# Side-chain swaps in a minibinder against a MarR-type protein

The target is an HTH marR-type domain-containing protein.

Target sequence: MADINNSAKNSAGQAALSPDGGAEGAPGAAKAPVWDIIELLFFAYRDFVGDPDEVLAKYAFGRAHHRVLHFVNRNPGMKVADLLDILNITKQSLGRVLKQLVDQGFVEQKEGEQDRRQRLLYVTAKGEALSLKLALLQTERIERAFGQLGPGSHDTARRFLTAMIDDDNREGVLRLMARADRVKRG

Starting binder: SSSSARLARELRRAIRRHREKLGERAYQRLLRQIDDVEARAGELTEREAMGAVNAVVEAFEQALIEQ

The predicted pose of the binder on its target:
Amino acid sequence: MADINNSAKNSAGQAALSPDGGAEGAPGAAKAPVWDIIELLFFAYRDFVGDPDEVLAKYAFGRAHHRVLHFVNRNPGMKVADLLDILNITKQSLGRVLKQLVDQGFVEQKEGEQDRRQRLLYVTAKGEALSLKLALLQTERIERAFGQLGPGSHDTARRFLTAMIDDDNREGVLRLMARADRVKRG
Amino acid sequence: SSSSARLARELRRAIRRHREKLGERAYQRLLRQIDDVEARAGELTEREAMGAVNAVVEAFEQALIEQ
């Protein structure tokens, strides 16, 4: 009956087992890390962002291309500076991704009316079609997950994710989303 | 107000936005396809409806290539 393989966890490595007679979880550490949520965020995100990978690979695109395409599609006429703020990446990284999207006909740049050095970003018809295709893949996973949960799960998930956004950023993110919803309807 | 219904509405708007580039024949064909998905929605599970919307997205992509 003494099964040393009841695995704290690895192929053979029962040496990494927790001491089974120790004073684990000392009383002074009553507030232990929420390891389940920490790890579930990682695994859920990993699988979520992977769904578009095969479609993107047809164009030699990666996840950065997807993120740029997504936000330009949702926010026609975005400036490069606005996109840098949303993505929190270097100007060099964004420039390479944008060039690839433009060269393959998914995004176009137009000059600003009063400042010709200001570039406004728009998806092309091809870019809009790809963006919808990728959104469908991600929506399917999300809807499948909600289908396994009870009523109200969408609202609860929305509130949880909103609460996870930094306080300083939360209102701005919500305004960005609301504006995008209005623009795409028009 | 399902996710498939919302995506179908977005797809219809995208098709309308690009009518000129698609050409009239492809435009009308794609509108009929999305109309059919919406008409059948009450008979489909959400997964089936999402698959049907995706098929129209694929047709939209293909029509743009054929230009």

All structures and outcomes here come from computer prediction, and none has been confirmed by experiment.

## 1. Ala14Phe + Glu46Pro

The binder's Ala14, in helix 1, rests against the target's Glu128, while Glu46, in helix 3, lies near the like-charged Glu143. The calculation disfavors this variant. Phe14 reaches Glu128, Ala129 and Leu132, but binder Leu7 and Met50 lose Thr139, and Val57 trades Leu136 for Ala129. The bulky ring may shift the binder, or proline may distort its helix.

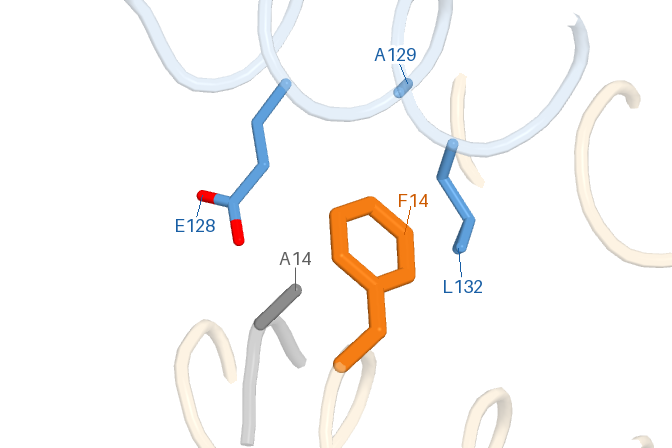
Ala14Phe beside Glu128, Ala129 and Leu132, with the old side chain gray, the new one orange and target residues blue. Only one of the repeated predictions is pictured each time, with dashes for its possible hydrogen bonds; the description keeps to bonds found in a majority of the models.

## 2. Met50Ala + Leu64Arg

In helix 3, Met50 covers the target's Leu136, Thr139 and Glu140, and Leu64 touches Ala125. The pair is strongly disfavored, and no reliable binding arrangement emerges. Shrinking one nonpolar side chain and charging another plausibly weakens the helix's grip in both places.

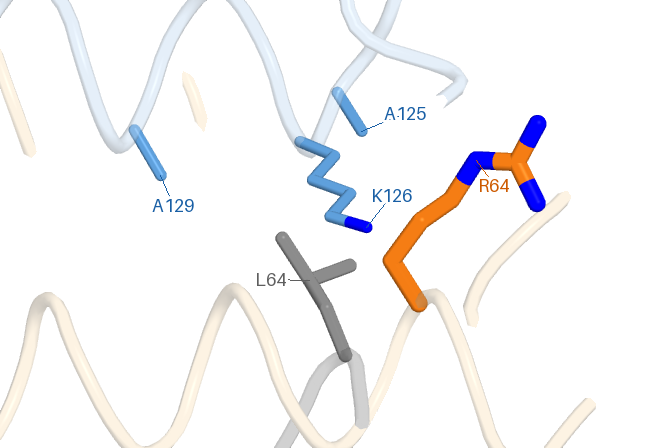
Leu64Arg with target Ala125, Lys126 and Ala129.

## 3. Leu7Arg + Phe60His

Leu7, in helix 1, lies against the target's Leu136 and Thr139; Phe60, in helix 3, meets Ala129. This variant is heavily disfavored, leaving the binder's placement uncertain. Both swaps put polar groups where hydrophobic ones were, and either could be costly to bury.

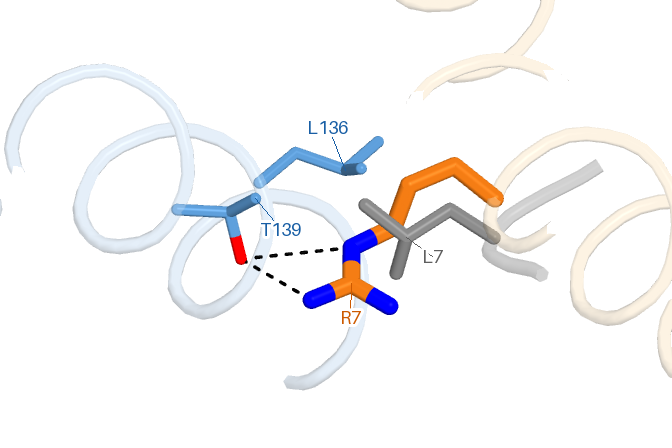
Leu7Arg with target Leu136 and Thr139.

## 4. Met50Glu + Glu58Asp

Met50 spans the target's Leu136, Thr139 and Glu140, while binder Glu58 only grazes Lys133. The calculation strongly disfavors the swaps and cannot place the binder with confidence. Repulsion between Glu50 and the target's Glu140 is a reasonable suspect, though the shorter Asp58 may contribute.

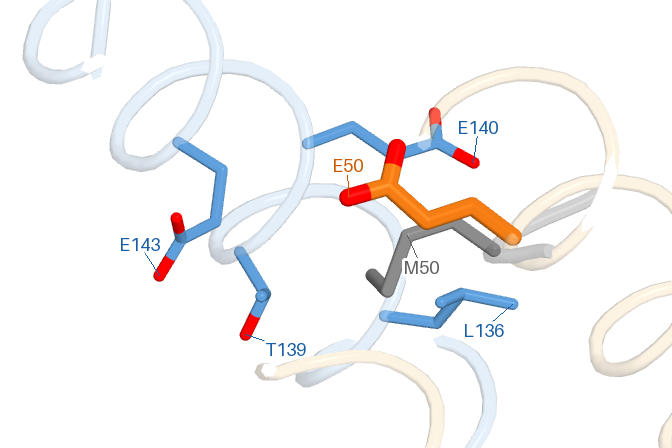
Met50Glu with target Leu136, Thr139, Glu140 and Glu143.

## 5. Glu58Tyr + Glu61Trp

Both glutamates face the target's Lys133: Glu58 brushes it, and Glu61 forms a salt bridge with it. The variant is disfavored by a wide margin, with no dependable model of the complex. Two large rings may crowd this spot, and they also remove negative charge beside the lysine.

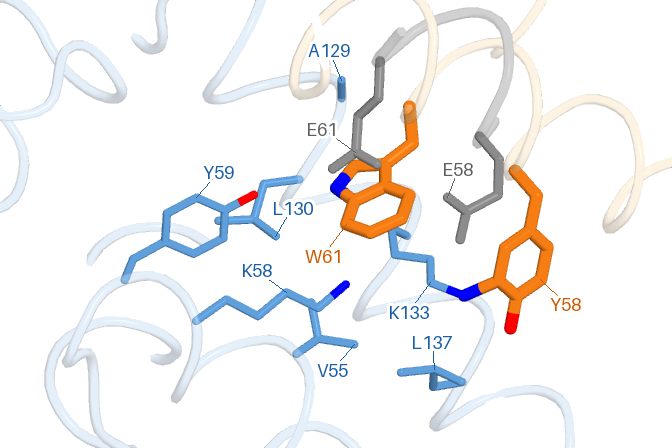
Glu58Tyr + Glu61Trp with target residues including Tyr59, Ala129, Leu130 and Lys133.

## 6. Met50Leu + Val57Ile

Met50 contacts the target's Leu136, Thr139 and Glu140, and Val57, mid-interface on helix 3, contacts Leu132, Lys133 and Leu136. The calculation favors this pair, which becomes the working design. Leu50 keeps only Glu140, while Ile57 retains all of valine's partners. Isoleucine's extra carbon may fill the space between the target's leucines, or Leu50 may settle more readily than flexible methionine.

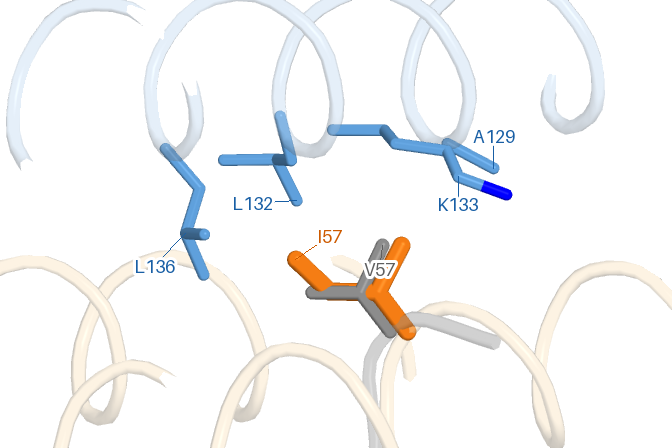
Val57Ile with target Ala129, Leu132, Lys133 and Leu136.

## 7. Leu11Ile + Leu50Arg

Leu11, in helix 1, leans on the target's Leu132, and Leu50 on Glu140. These swaps are disfavored. Arg50 touches Leu136 and Glu140 without forming a salt bridge, and Ile11 all but leaves Leu132. Binder Val53 also loses Leu136, and Glu58 loses the salt bridge it makes to Lys133 in the working design. The looser fit probably outweighs any attraction between arginine and the acidic surface.

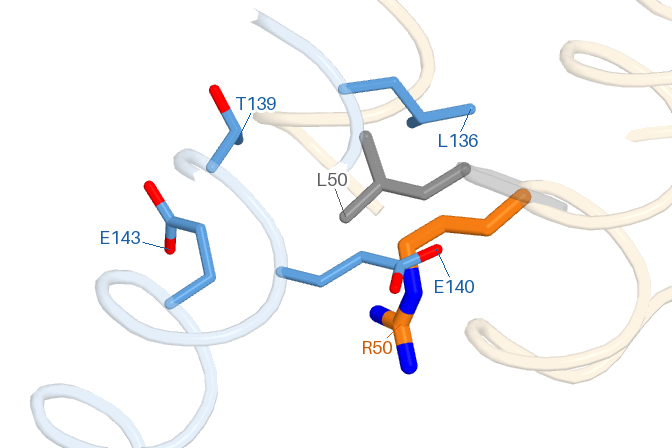
Leu50Arg with target Leu136, Thr139, Glu140 and Glu143.

## 8. Ser3Ala

Near the start of helix 1, Ser3 touches and hydrogen-bonds to the target's Glu143. The calculation is essentially indifferent to the swap, so Ser3 stays. Ala3 keeps the contact without the hydrogen bond, suggesting that this peripheral bond is worth little, perhaps because water can replace it.

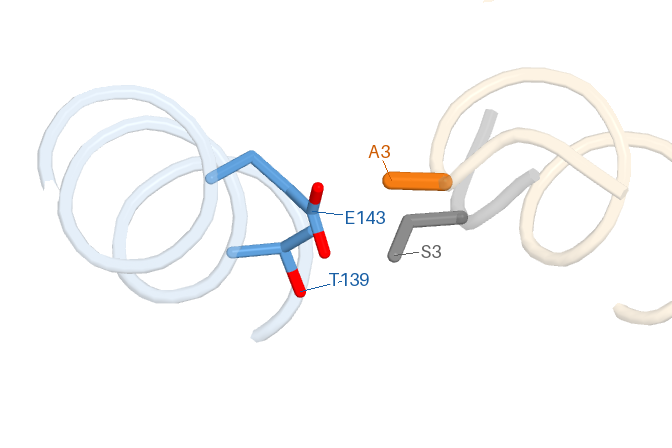
Ser3Ala with target Thr139 and Glu143.

## 9. Glu10Leu + Asn54Ser

Glu10, in helix 1, hardly reaches the target's Leu132, while Asn54, in helix 3, sits against Leu136. This variant is favored, and both swaps carry forward. Leu10 now nestles against Leu132, and Ser54 maintains the Leu136 contact. Giving an exposed leucine a hydrophobic partner is a likely benefit, although the smaller serine could help too.

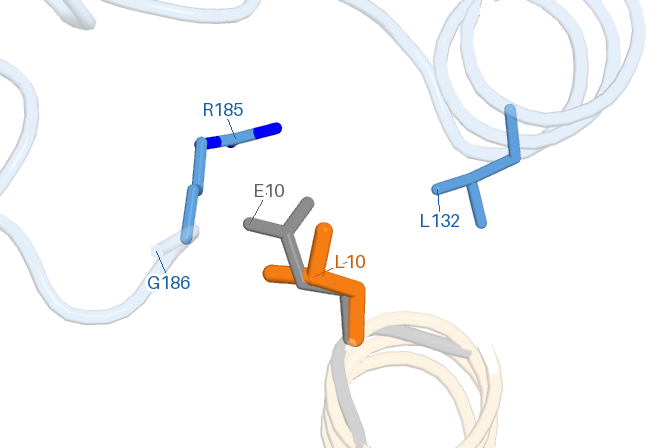
Glu10Leu with target Leu132, Arg185 and Gly186.

## 10. Leu10Ile + Glu61Met

Leu10 contacts the target's Leu132, and Glu61 pairs with Lys133. The calculation disfavors the combination. Ile10 still meets Leu132, and Met61 gives up the salt bridge to touch Ala129. Binder Ser54 gains a hydrogen bond to Lys133 and Leu64 reaches Lys126, but Leu11 loses Leu132. Isoleucine's branching near the backbone may disturb that packing, though methionine could share the blame.

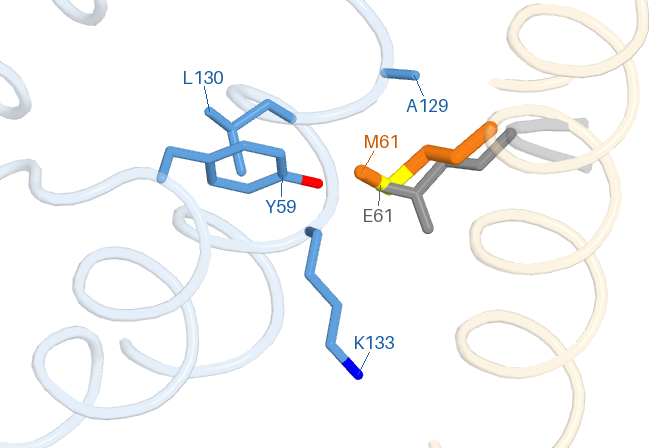
Glu61Met with target Tyr59, Ala129, Leu130 and Lys133.

## 11. Leu64Gln

Leu64, near the end of helix 3, rests on the target's Ala125. Glutamine is disfavored here, even though it keeps that contact and adds a hydrogen bond to the Lys126 backbone. The new bond apparently does not make up for losing leucine's compact, nonpolar shape.

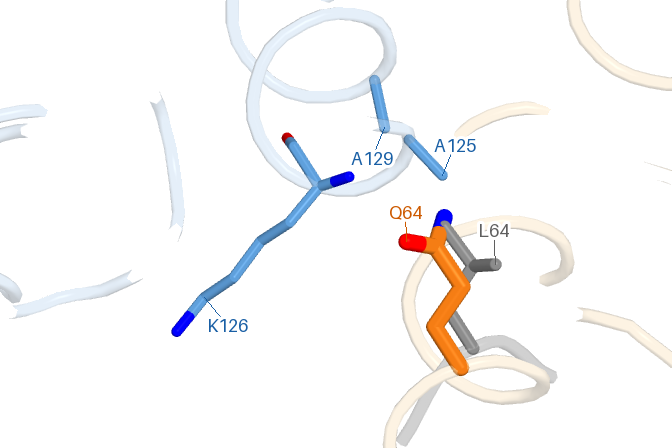
Leu64Gln with target Ala125, Lys126 and Ala129.

## 12. Glu61Ala + Ile65Phe

Glu61 holds its salt bridge to the target's Lys133, whereas binder Ile65 has no consistent partner on the target. This variant is disfavored by the calculation. Phe65 reaches Lys126 and binder Glu58 lies against Lys133, but Ala61 only skims Ala129. Alanine may leave a gap that a new contact at the helix tip cannot offset.

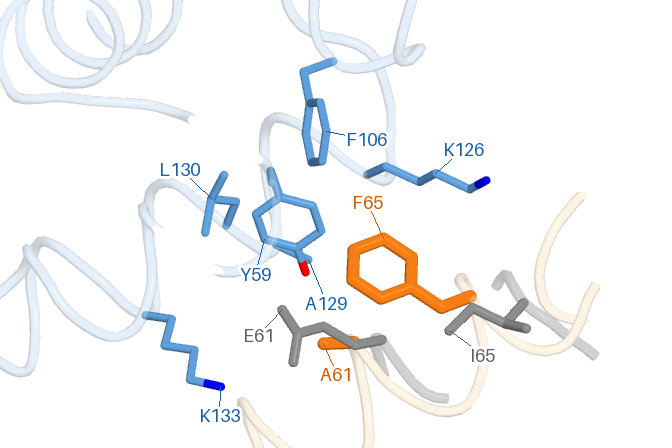
Glu61Ala + Ile65Phe with target residues including Lys126, Ala129, Leu130 and Lys133.

## 13. Glu61Gln

This swap replaces the acid that pairs with the target's Lys133 with a neutral amide of similar size. The calculation favors it, and it joins the working design. Gln61 settles against Ala129, while binder Ser54 picks up a hydrogen bond to Lys133. A neutral group may be easier to tuck in here, with Ser54 and Glu58 available to partner the lysine. The Met61 variant gained those same contacts yet was disfavored, so contacts alone do not explain the result.

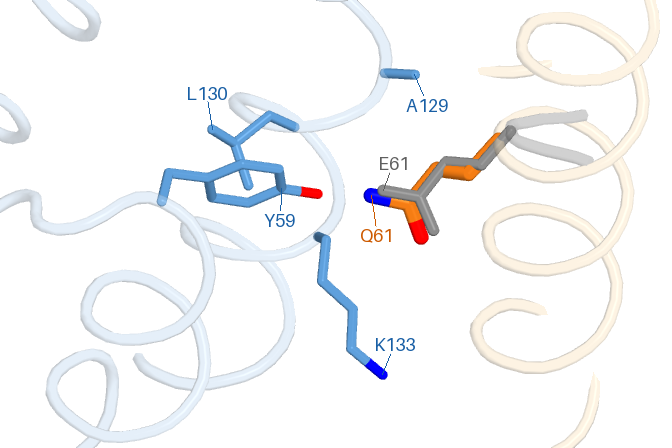
Glu61Gln with target Tyr59, Ala129, Leu130 and Lys133.

## 14. Leu10Glu + Arg17Glu

In helix 1, Leu10 covers the target's Leu132, and Arg17 forms a salt bridge with Glu128. The two glutamates are disfavored. Glu10 scarcely reaches Leu132, and Glu17 puts a negative charge beside Glu128. Lost packing and added repulsion probably outweigh the new contacts of binder Glu46 with Glu143 and Leu50 with Thr139.

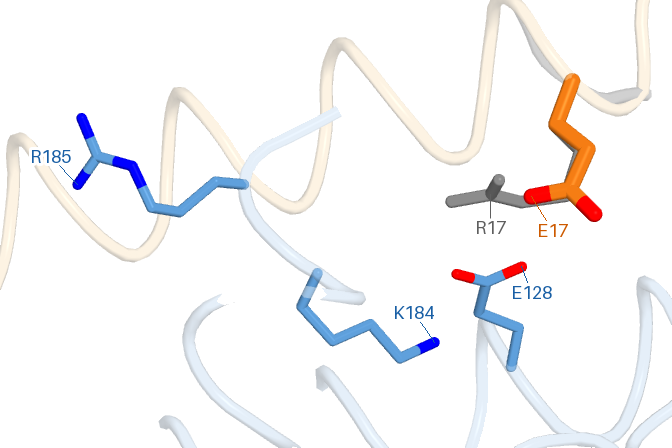
Arg17Glu with target Glu128, Lys184 and Arg185.

## 15. Leu64Met

Leu64, the helix 3 contact for the target's Ala125, is exchanged for another hydrophobic residue. The calculation strongly disfavors the swap. Met64 still touches Ala125, but binder Lys21 loses that residue, and Ser54 loses its hydrogen bond to Lys133. As with glutamine, an unbranched chain may seat less well than leucine, though the contacts hardly account for so large a drop.

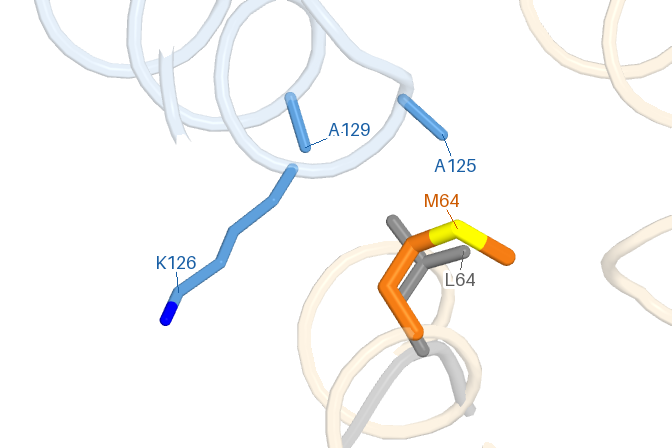
Leu64Met with target Ala125, Lys126 and Ala129.

## 16. His18Ser + Ile57Glu

His18, in helix 1, touches the target's Ala125 and hydrogen-bonds to Glu128; Ile57 sits among Leu132, Lys133 and Leu136. This variant is heavily disfavored and yields no trustworthy docked structure. Burying a charge between leucines is probably expensive, and serine may be too short to replace histidine's contacts.

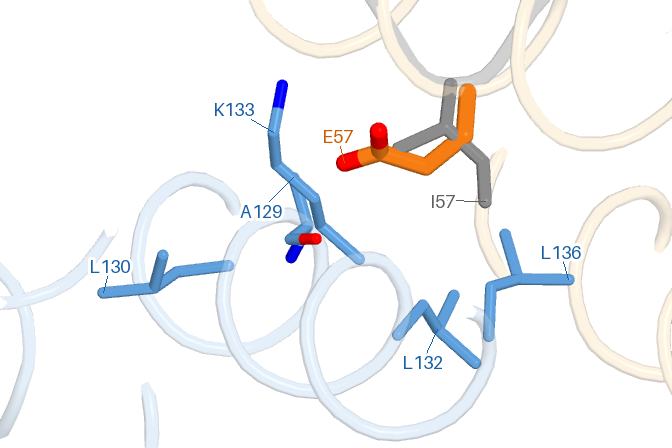
Ile57Glu with target Ala129, Leu130, Leu132, Lys133 and Leu136.

## What the predictions favor

The best design is variant 13, carrying Glu10Leu + Met50Leu + Asn54Ser + Val57Ile + Glu61Gln. It is strongly favored over the start and has a confidently predicted interface.

Final binder: SSSSARLARLLRRAIRRHREKLGERAYQRLLRQIDDVEARAGELTEREALGAVSAVIEAFQQALIEQ

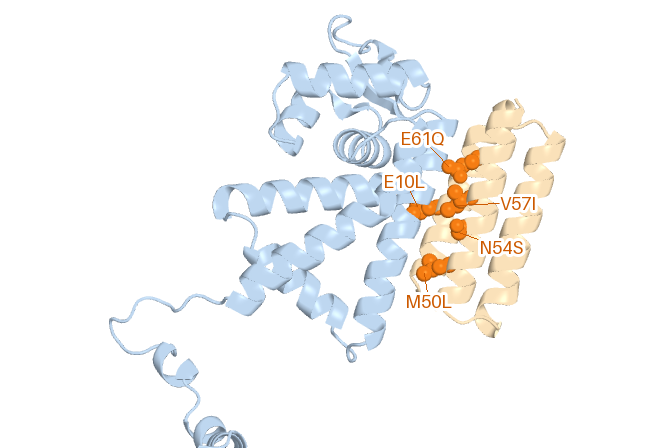
The final complex, with the target pale blue, the binder pale orange and side chains that differ from the start as orange spheres.

The predictions favor a hydrophobic stripe along the target's helical surface from Ala125 to Glu140. Binder Leu7, Leu10, Leu11, Val53 and Ile57 surround Leu132 and Leu136, with Leu50 at Glu140, Phe60 at Ala129 and Leu64 at Ala125. Shape appears to matter at position 64, where both glutamine and methionine fall short of leucine.

Around that stripe, the favored design meets the target's Glu128 with a positive Arg17 and a hydrogen-bonding His18, and Lys133 with a small polar Ser54 and an acidic Glu58. Neutral glutamine is preferred to glutamate at position 61, while position 3 accepts serine or alanine.

The predictions argue against charges within the stripe, acids facing Glu128 or Glu140, large rings at positions 14, 58 and 61, and proline at 46, although each was tested only alongside another swap. A hydrogen bond or salt bridge does not by itself improve predicted binding, so favor those that leave the nonpolar fit intact.